Interviewer: The target is a putative bacterial pterin-4-alpha-carbinolamine dehydratase, with this sequence: MSIIEAGLAVADLEGWVPAEDGKSISKSFEFEDFKQAWAFMSACADKAEEMDHHPNWSNVYNVVDVALMTHDAGGVTEKDMKLARYMNEVSG

The starting minibinder has this sequence: SDEVVIRKVEKLLRKYRKKAKKILKKNKPAVEKIKEVLRLHYRAQKELERIFKEGRAPPKLKRRLIKEEHKLFKPVYKKLEKILKAE

Computed backbone of the complex, before any changes:
């Protein structure tokens, strides 16, 4: 699993930003209400289980904050990219 | 107000566009420029978040302005990726 420079990773990931140390990418998703945020998380949870690759995330009411990295690799990998693309697709 | 948020974000984007252009012109390896742009992008995002919070920006406006930030940084990263592959 090859590390991808976080800056290059986010170039094709609308709304995702690199961490200052370049080892993760993050995005905050905001919905109209809690039910929409929950539906987003539920869909993303199914995908994460399918990939066996899970986000570091939190939810407060209508906001879901997501951070993605591959701990075993020590950085961003194609697994992070795939999940980030899916999250963008589900959110909008 | 939405107009105040929009004006502040436009100023922010002009500032960071100039900074990104300066980085691109530097006589450095592409990998070092990518690291500089990465730090610039992180700072821009933190400022954007403050503007949204202070102005109580609604979600639709936030999504629109986040697209504008992406439009700023994407071509910079793509140029640097091409340079890196050529090095």
């Amino acid at each position: 699993m090859s590390i991808i420079e976080a800056g290059l990773a986010v170039a094709d990931l609308e709304g995702w930003v690199p961490a200052e140390d370049g080892k993760s990418i993050s995005k905050s998703f905001e919905f109209e209400d809690f039910k929409q945020a929950w539906a987003f998380m539920s869909a993303c949870a199914d995908k994460a289980e399918e990939m066996d690759h899970h986000p570091n995330w939190s939810n407060v009411y209508n906001v879901v904050d997501v951070a993605l990295m591959t701990h075993d690799a020590g950085g961003v990998t194609e697994k992070d990219m795939k999940l980030a693309r899916y999250m963008n697709e589900v959110s909008g | 107000s939405d107009e105040v948020v929009i004006r502040k974000v436009e100023k922010l984007l002009r500032k960071y566009r100039k900074k990104a252009k300066k980085i691109l012109k530097k006589n450095k390896p592409a990998v070092e420029k990518i690291k500089e742009v990465l730090r610039l992008h992180y700072r821009a995002q933190k400022e954007l978040e403050r503007i949204f919070k202070e102005g109580r920006a609604p979600p639709k406006l936030k999504r629109r302005l986040i697209k504008e930030e992406h439009k700023l940084f994407k071509p910079v990263y793509k140029k640097l990726e091409k340079i890196l592959k050529a090095e």

Designer: All the structures and outcomes here are computed predictions, untested by experiment.

Interviewer: What do Leu38Arg and Tyr77Gln do to the binder in the first trial?

Designer: Together they are predicted to be very damaging. In the starting design, Leu38 on helix 2 rests against the target's Pro18, Glu20 and Gly22, while Tyr77 on helix 3 covers the target's Gly7, Val10 and Ala11. The variant has no reliable placement on the target. More polar side chains may suit these patches poorly, though the two effects cannot be separated.

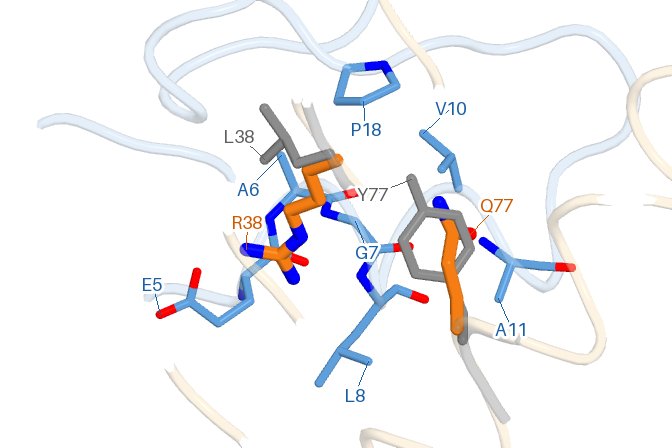
Leu38Arg and Tyr77Gln are overlaid on the starting pose near target Gly7, Val10, Ala11 and Pro18, with old side chains gray, new ones orange and target residues blue. The close-ups each come from a single predicted structure, whose polar contacts are dashed; some don't hold up in repeat predictions, and the text doesn't count them.

Interviewer: What about Lys74Ile, on helix 3?

Designer: It is expected to reduce affinity sharply. Lys74 lies against the target's Ala11, and with isoleucine no convincing complex emerges. A long, positive side chain probably fits better beside the target's acidic Asp12 than a branched, nonpolar one.

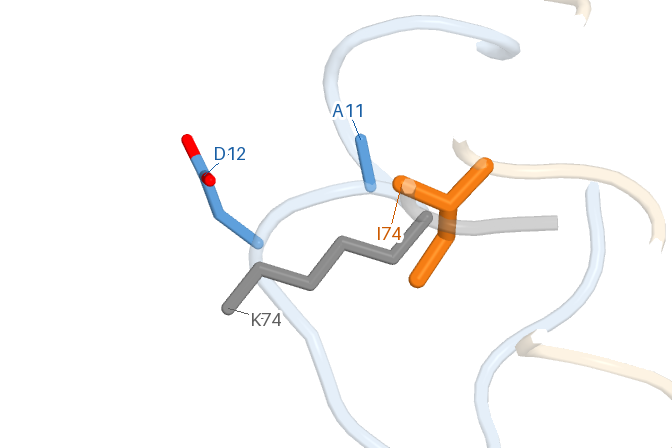
Lys74Ile is shown with target Ala11 and Asp12.

Interviewer: How does Tyr42His fare on helix 2?

Designer: The prediction is that it is harmful. Tyrosine touches the target's Ala19 and Glu20, whereas histidine keeps only Glu20. The smaller ring seems to cover less of this loop, and a new contact between binder His70 and target Ala11 does not make up the difference.

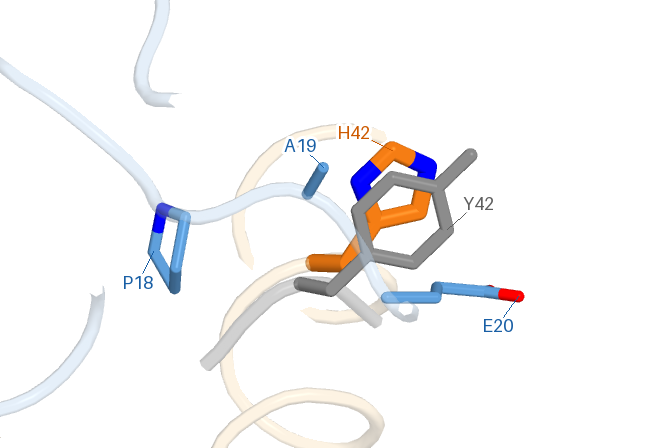
Tyr42His appears beside target Pro18, Ala19 and Glu20.

Interviewer: And Lys62Glu, on helix 3?

Designer: That mutation is predicted to be severely damaging. Lys62 forms a salt bridge with the target's Glu30, and the variant's position on the target becomes uncertain. Reversing the charge likely turns attraction into repulsion.

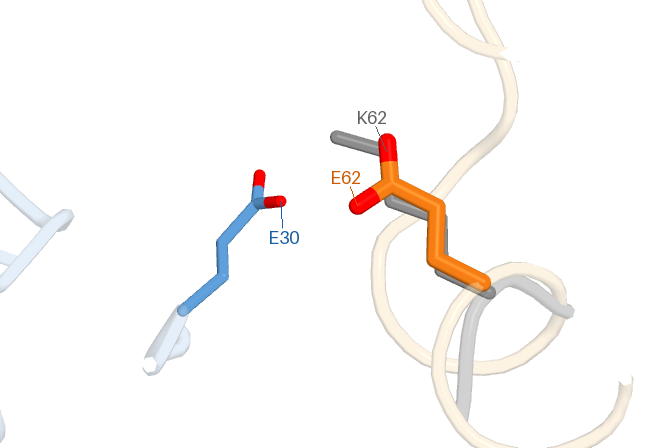
Lys62Glu is superimposed on the starting pose beside target Glu30.

Interviewer: What happens with Ile34Met and His41Phe, both on helix 2?

Designer: They are expected to reduce affinity greatly. Ile34 originally meets the target's Leu8, and His41 sits against the target's Val17 and Pro18. Both replacements are hydrophobic, so shape may matter here as well as greasiness. Without a dependable model of the new complex, neither can be singled out.

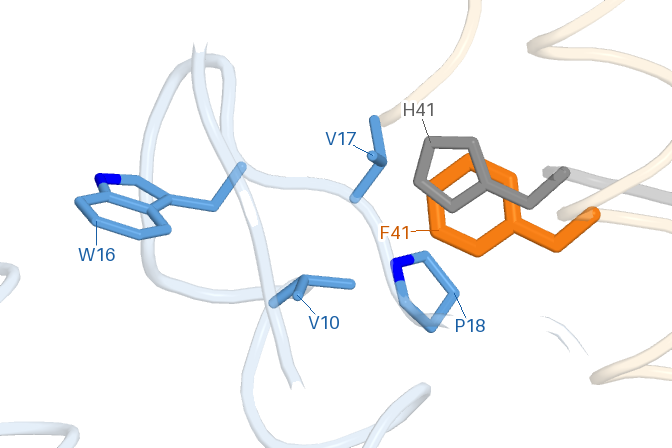
His41Phe is shown among target Val10, Trp16, Val17 and Pro18.

Interviewer: What does Tyr77Ser do on its own?

Designer: It is predicted to be very harmful. The tyrosine spans Gly7, Val10 and Ala11 on the target's helix, and the serine variant finds no clear binding arrangement. Those small target residues probably offer a shallow surface that a broad ring can cover and serine cannot.

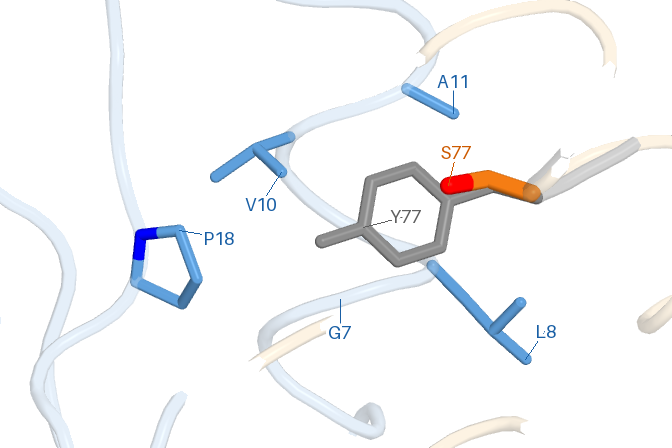
Tyr77Ser is laid over the starting pose near target Gly7, Val10 and Ala11.

Interviewer: How about Lys62His with Glu81Ile, both on helix 3?

Designer: This pair is predicted to be damaging. His62 makes a hydrogen bond to the target's Glu30 in place of the salt bridge. Ile81 keeps the glutamate's contact with target Leu8 and also reaches Gly7. Histidine is mostly neutral, so lost charge attraction may outweigh the added packing, but either mutation could be responsible.

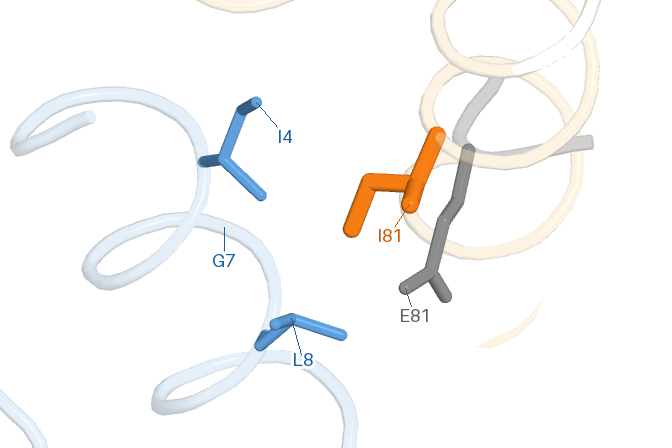
Glu81Ile is shown with target Ile4, Gly7 and Leu8.

Interviewer: What comes of Tyr42Ala together with Lys67His?

Designer: They are expected to reduce affinity. Where tyrosine lies against the target's Ala19 and Glu20, alanine only grazes Val17, Pro18 and Glu20. On helix 3, His67 retains the lysine's contact with target Glu14 and adds a hydrogen bond to it, while binder Arg39 now meets target Glu20. Losing the ring is a plausible cause, though this trial does not isolate it.

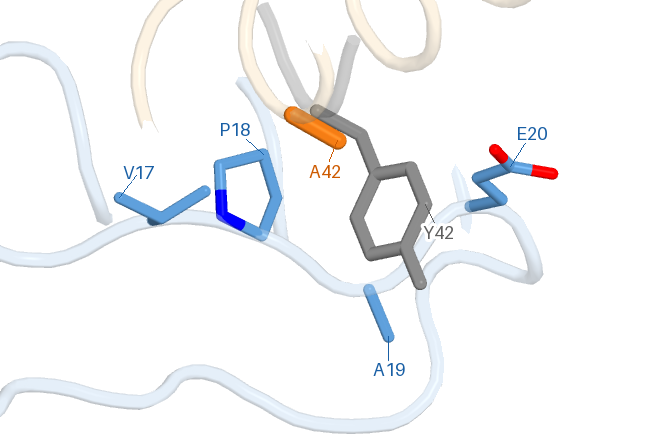
Tyr42Ala appears alongside target Val17, Pro18, Ala19 and Glu20.

Interviewer: And His41Ile with Lys62Thr?

Designer: The combination is predicted to be highly damaging. His41 normally contacts the target's Val17 and Pro18, and Lys62 pairs with the target's Glu30, but the variant's contacts are too uncertain to describe. Threonine cannot form that salt bridge, and isoleucine may fit poorly where a flat ring sits.

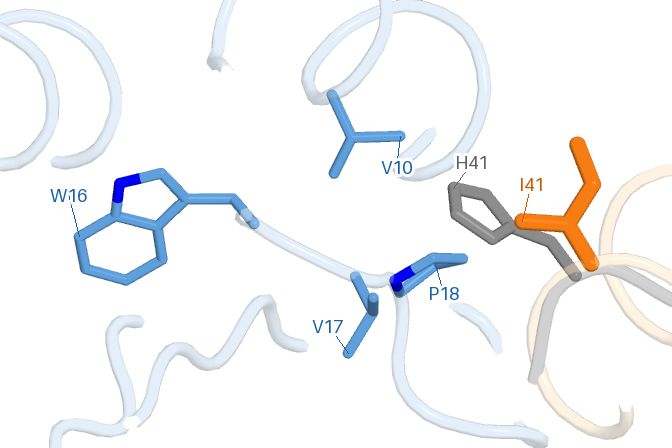
His41Ile is overlaid on the starting pose near target Val10, Trp16, Val17 and Pro18.

Interviewer: What does Lys35Arg do on helix 2?

Designer: It is expected to enhance affinity greatly, and this variant replaces the starting design as the running best. The lysine has no consistent partner, but arginine forms a salt bridge with the target's Glu5, and binder Val31 also settles against Glu5. Since the charge is unchanged, the benefit probably comes from arginine's longer reach and its broad guanidinium group, which pairs well with a carboxylate.

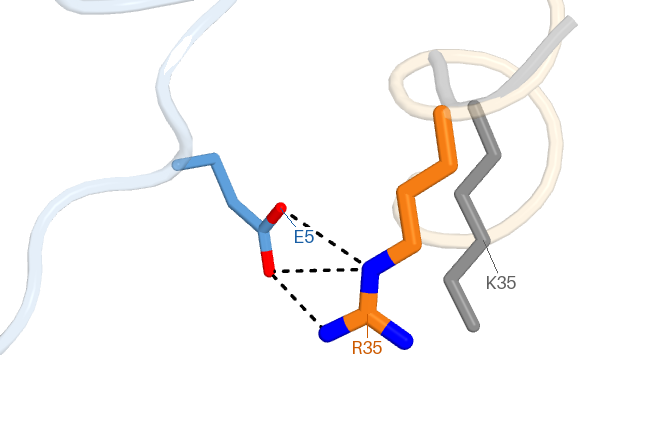
Lys35Arg is shown beside target Glu5.

Interviewer: With Arg35 carried forward, how do Leu38His and Lys78Arg fare?

Designer: They are predicted to be harmful. In the running best, Leu38 touches the target's Ala6, Pro18, Glu20 and Gly22. Histidine keeps Pro18 and Glu20, and hydrogen-bonds to target Glu5 and the Gly7 backbone. On helix 3, Arg78 preserves the lysine's salt bridge with target Asp12.

Nearby, binder Ile34 shifts from target Leu8 to Glu5, and binder Arg39 reaches target Glu20. The binder's Val31 and Tyr42 lose the target's Glu5 and Ala19, respectively. The disturbed packing may cost more than the hydrogen bonds return.

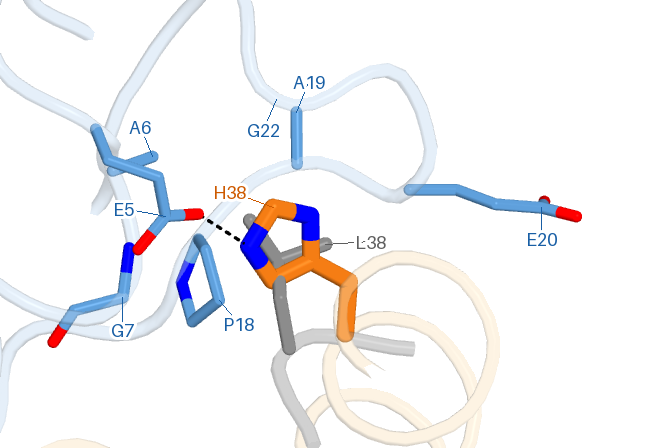
Leu38His is shown among target Glu5, Ala6, Gly7, Pro18, Glu20 and Gly22.

Interviewer: What about Gln45His on helix 2 with Pro59Leu on helix 3?

Designer: This pair is predicted to be strongly advantageous, so both join Arg35 in the running best. Each keeps its predecessor's partner, target Val17 for His45 and target Glu30 for Leu59. Binder Arg63 gains a hydrogen bond to the Glu30 backbone, and binder Arg39 meets target Glu20, although binder Leu38 loses target Ala6. Replacing proline may let helix 3 settle against the target's strand, and histidine's ring may suit the valine, but the credit belongs to the pair.

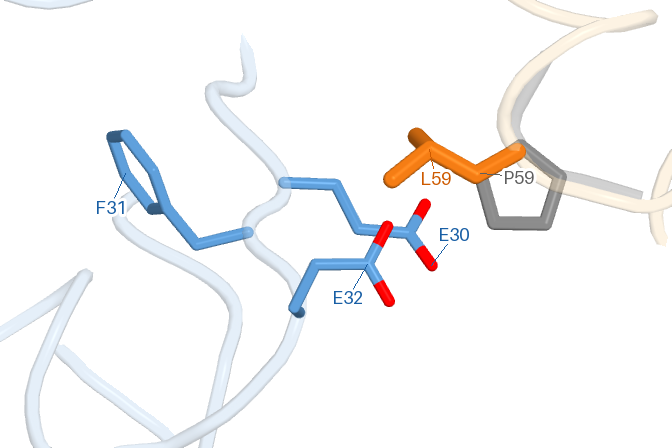
Pro59Leu appears with target Glu30, Phe31 and Glu32.

Interviewer: From there, what do Arg39Tyr and Leu59Tyr do?

Designer: They are expected to reduce affinity. Tyr39 on helix 2 still touches the target's Glu20, and Tyr59 keeps the contact with target Glu30 while adding a hydrogen bond to its backbone. However, binder Arg35 loses its salt bridge with target Glu5 and, along with binder Leu38, meets target Ile3. Binder Val31 moves from target Glu5 to Ile4, and binder Ile34 leaves target Leu8. That rearrangement may explain the cost.

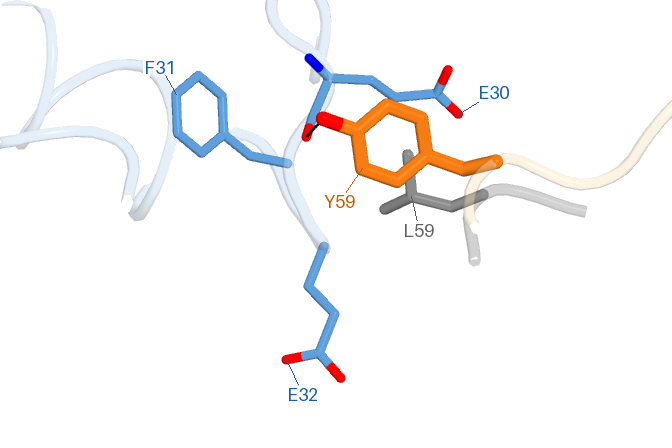
Leu59Tyr is shown beside target Glu30, Phe31 and Glu32.

Interviewer: How does Tyr42His fare in the current running best?

Designer: Here it is predicted to be tolerated, with about the same outcome, so Tyr42 stays. Histidine now retains both of the tyrosine's target partners, Ala19 and Glu20, and hydrogen-bonds to the target's Pro18 backbone. In the starting design it loses Ala19, which suggests that its effect depends on how the surrounding interface positions the ring.

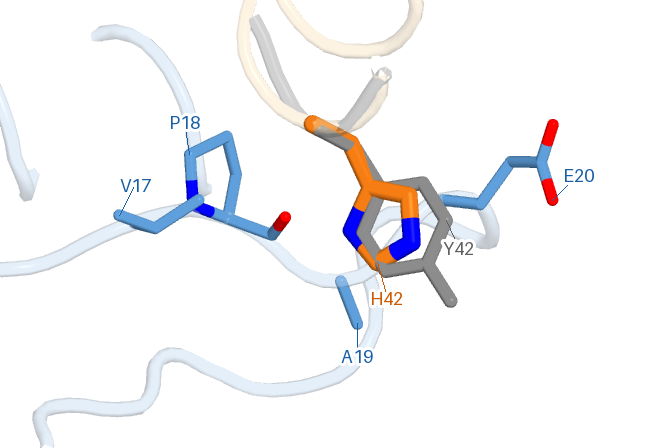
Tyr42His is shown with target Val17, Pro18, Ala19 and Glu20.

Interviewer: And Ile34Tyr?

Designer: That is predicted to be damaging. Tyrosine trades the isoleucine's contact with target Leu8 for Ile4 and Gly7. Binder Val31 and Arg35 both lose target Glu5, salt bridge included. Binder Arg35 and Leu38 pick up target Ile3, and Leu38 also exchanges target Glu20 for Ala6. The larger ring probably changes how helix 2 meets the target's N-terminal stretch.

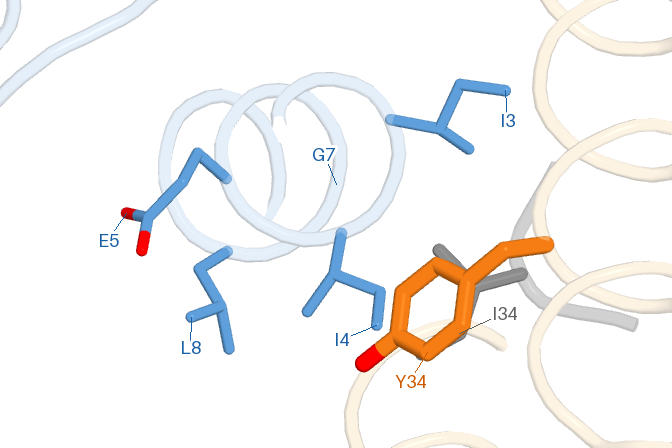
Ile34Tyr appears among target Ile3, Ile4, Glu5, Gly7 and Leu8.

Interviewer: What happens with His70Tyr and Tyr77Arg, on helix 3?

Designer: Together they are predicted to be harmful. Tyr70 keeps the histidine's hydrogen bond to the target's Ala11 backbone and its contact with Glu14, adding Asp12 and Leu13. Arg77 still covers target Gly7, Val10 and Ala11, and hydrogen-bonds to the Gly7 backbone.

Elsewhere, binder Ile34 and Leu38 gain target Gly7, and Leu38 swaps target Gly22 for Ala6. The binder's Val31 and Lys74 lose the target's Glu5 and Ala11, respectively. These mixed changes do not clearly explain the result.

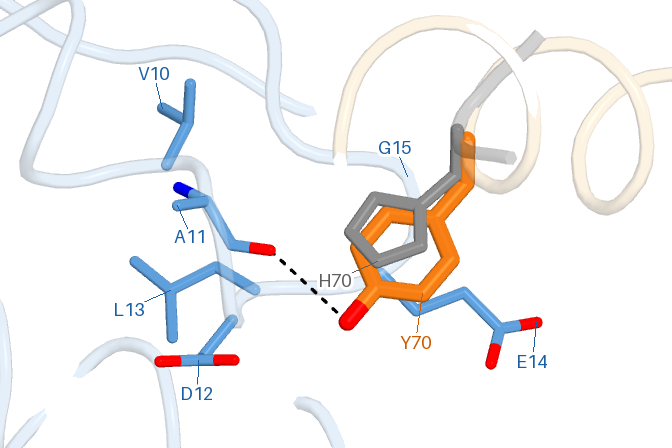
His70Tyr is shown with target Ala11, Asp12, Leu13 and Glu14.

Interviewer: Which design is best overall?

Designer: The one carrying Lys35Arg, Gln45His and Pro59Leu, which together are expected to enhance affinity greatly over the start. Its sequence is: SDEVVIRKVEKLLRKYRKKAKKILKKNKPAVEKIREVLRLHYRAHKELERIFKEGRAPLKLKRRLIKEEHKLFKPVYKKLEKILKAE

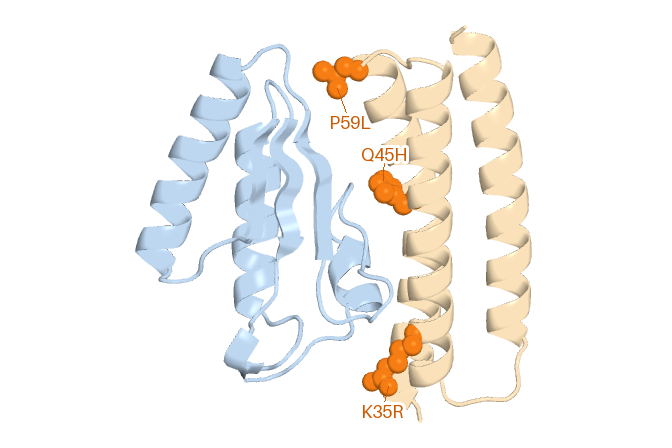
The final complex shows the target in pale blue and the binder in pale orange, with the Lys35Arg, Gln45His and Pro59Leu side chains as orange spheres.

Interviewer: What does this target want from a binder?

Designer: The predictions favor positive side chains on helices 2 and 3 facing the target's acidic residues: Arg35 for Glu5, Lys62 for Glu30, and Lys74 and Lys78 for Asp12.

They also favor packing of the appropriate shape. The binder's aliphatic Ile34 suits target Leu8, and its aromatic Tyr77 suits target Gly7, Val10 and Ala11. Along the target's loop from Val17 to Gly22, the preferred binder residues are Leu38, His41 and a ring at position 42, either tyrosine or, in the best design, histidine. Binder His45 and Leu59 are favored as a pair.

They argue against reversing the charge at binder position 62, placing isoleucine at 74, shrinking 77 to serine or enlarging 34 to tyrosine. Extra hydrogen bonds are not enough to justify a mutation either, since several variants gain them, lose existing contacts and are predicted to bind less well.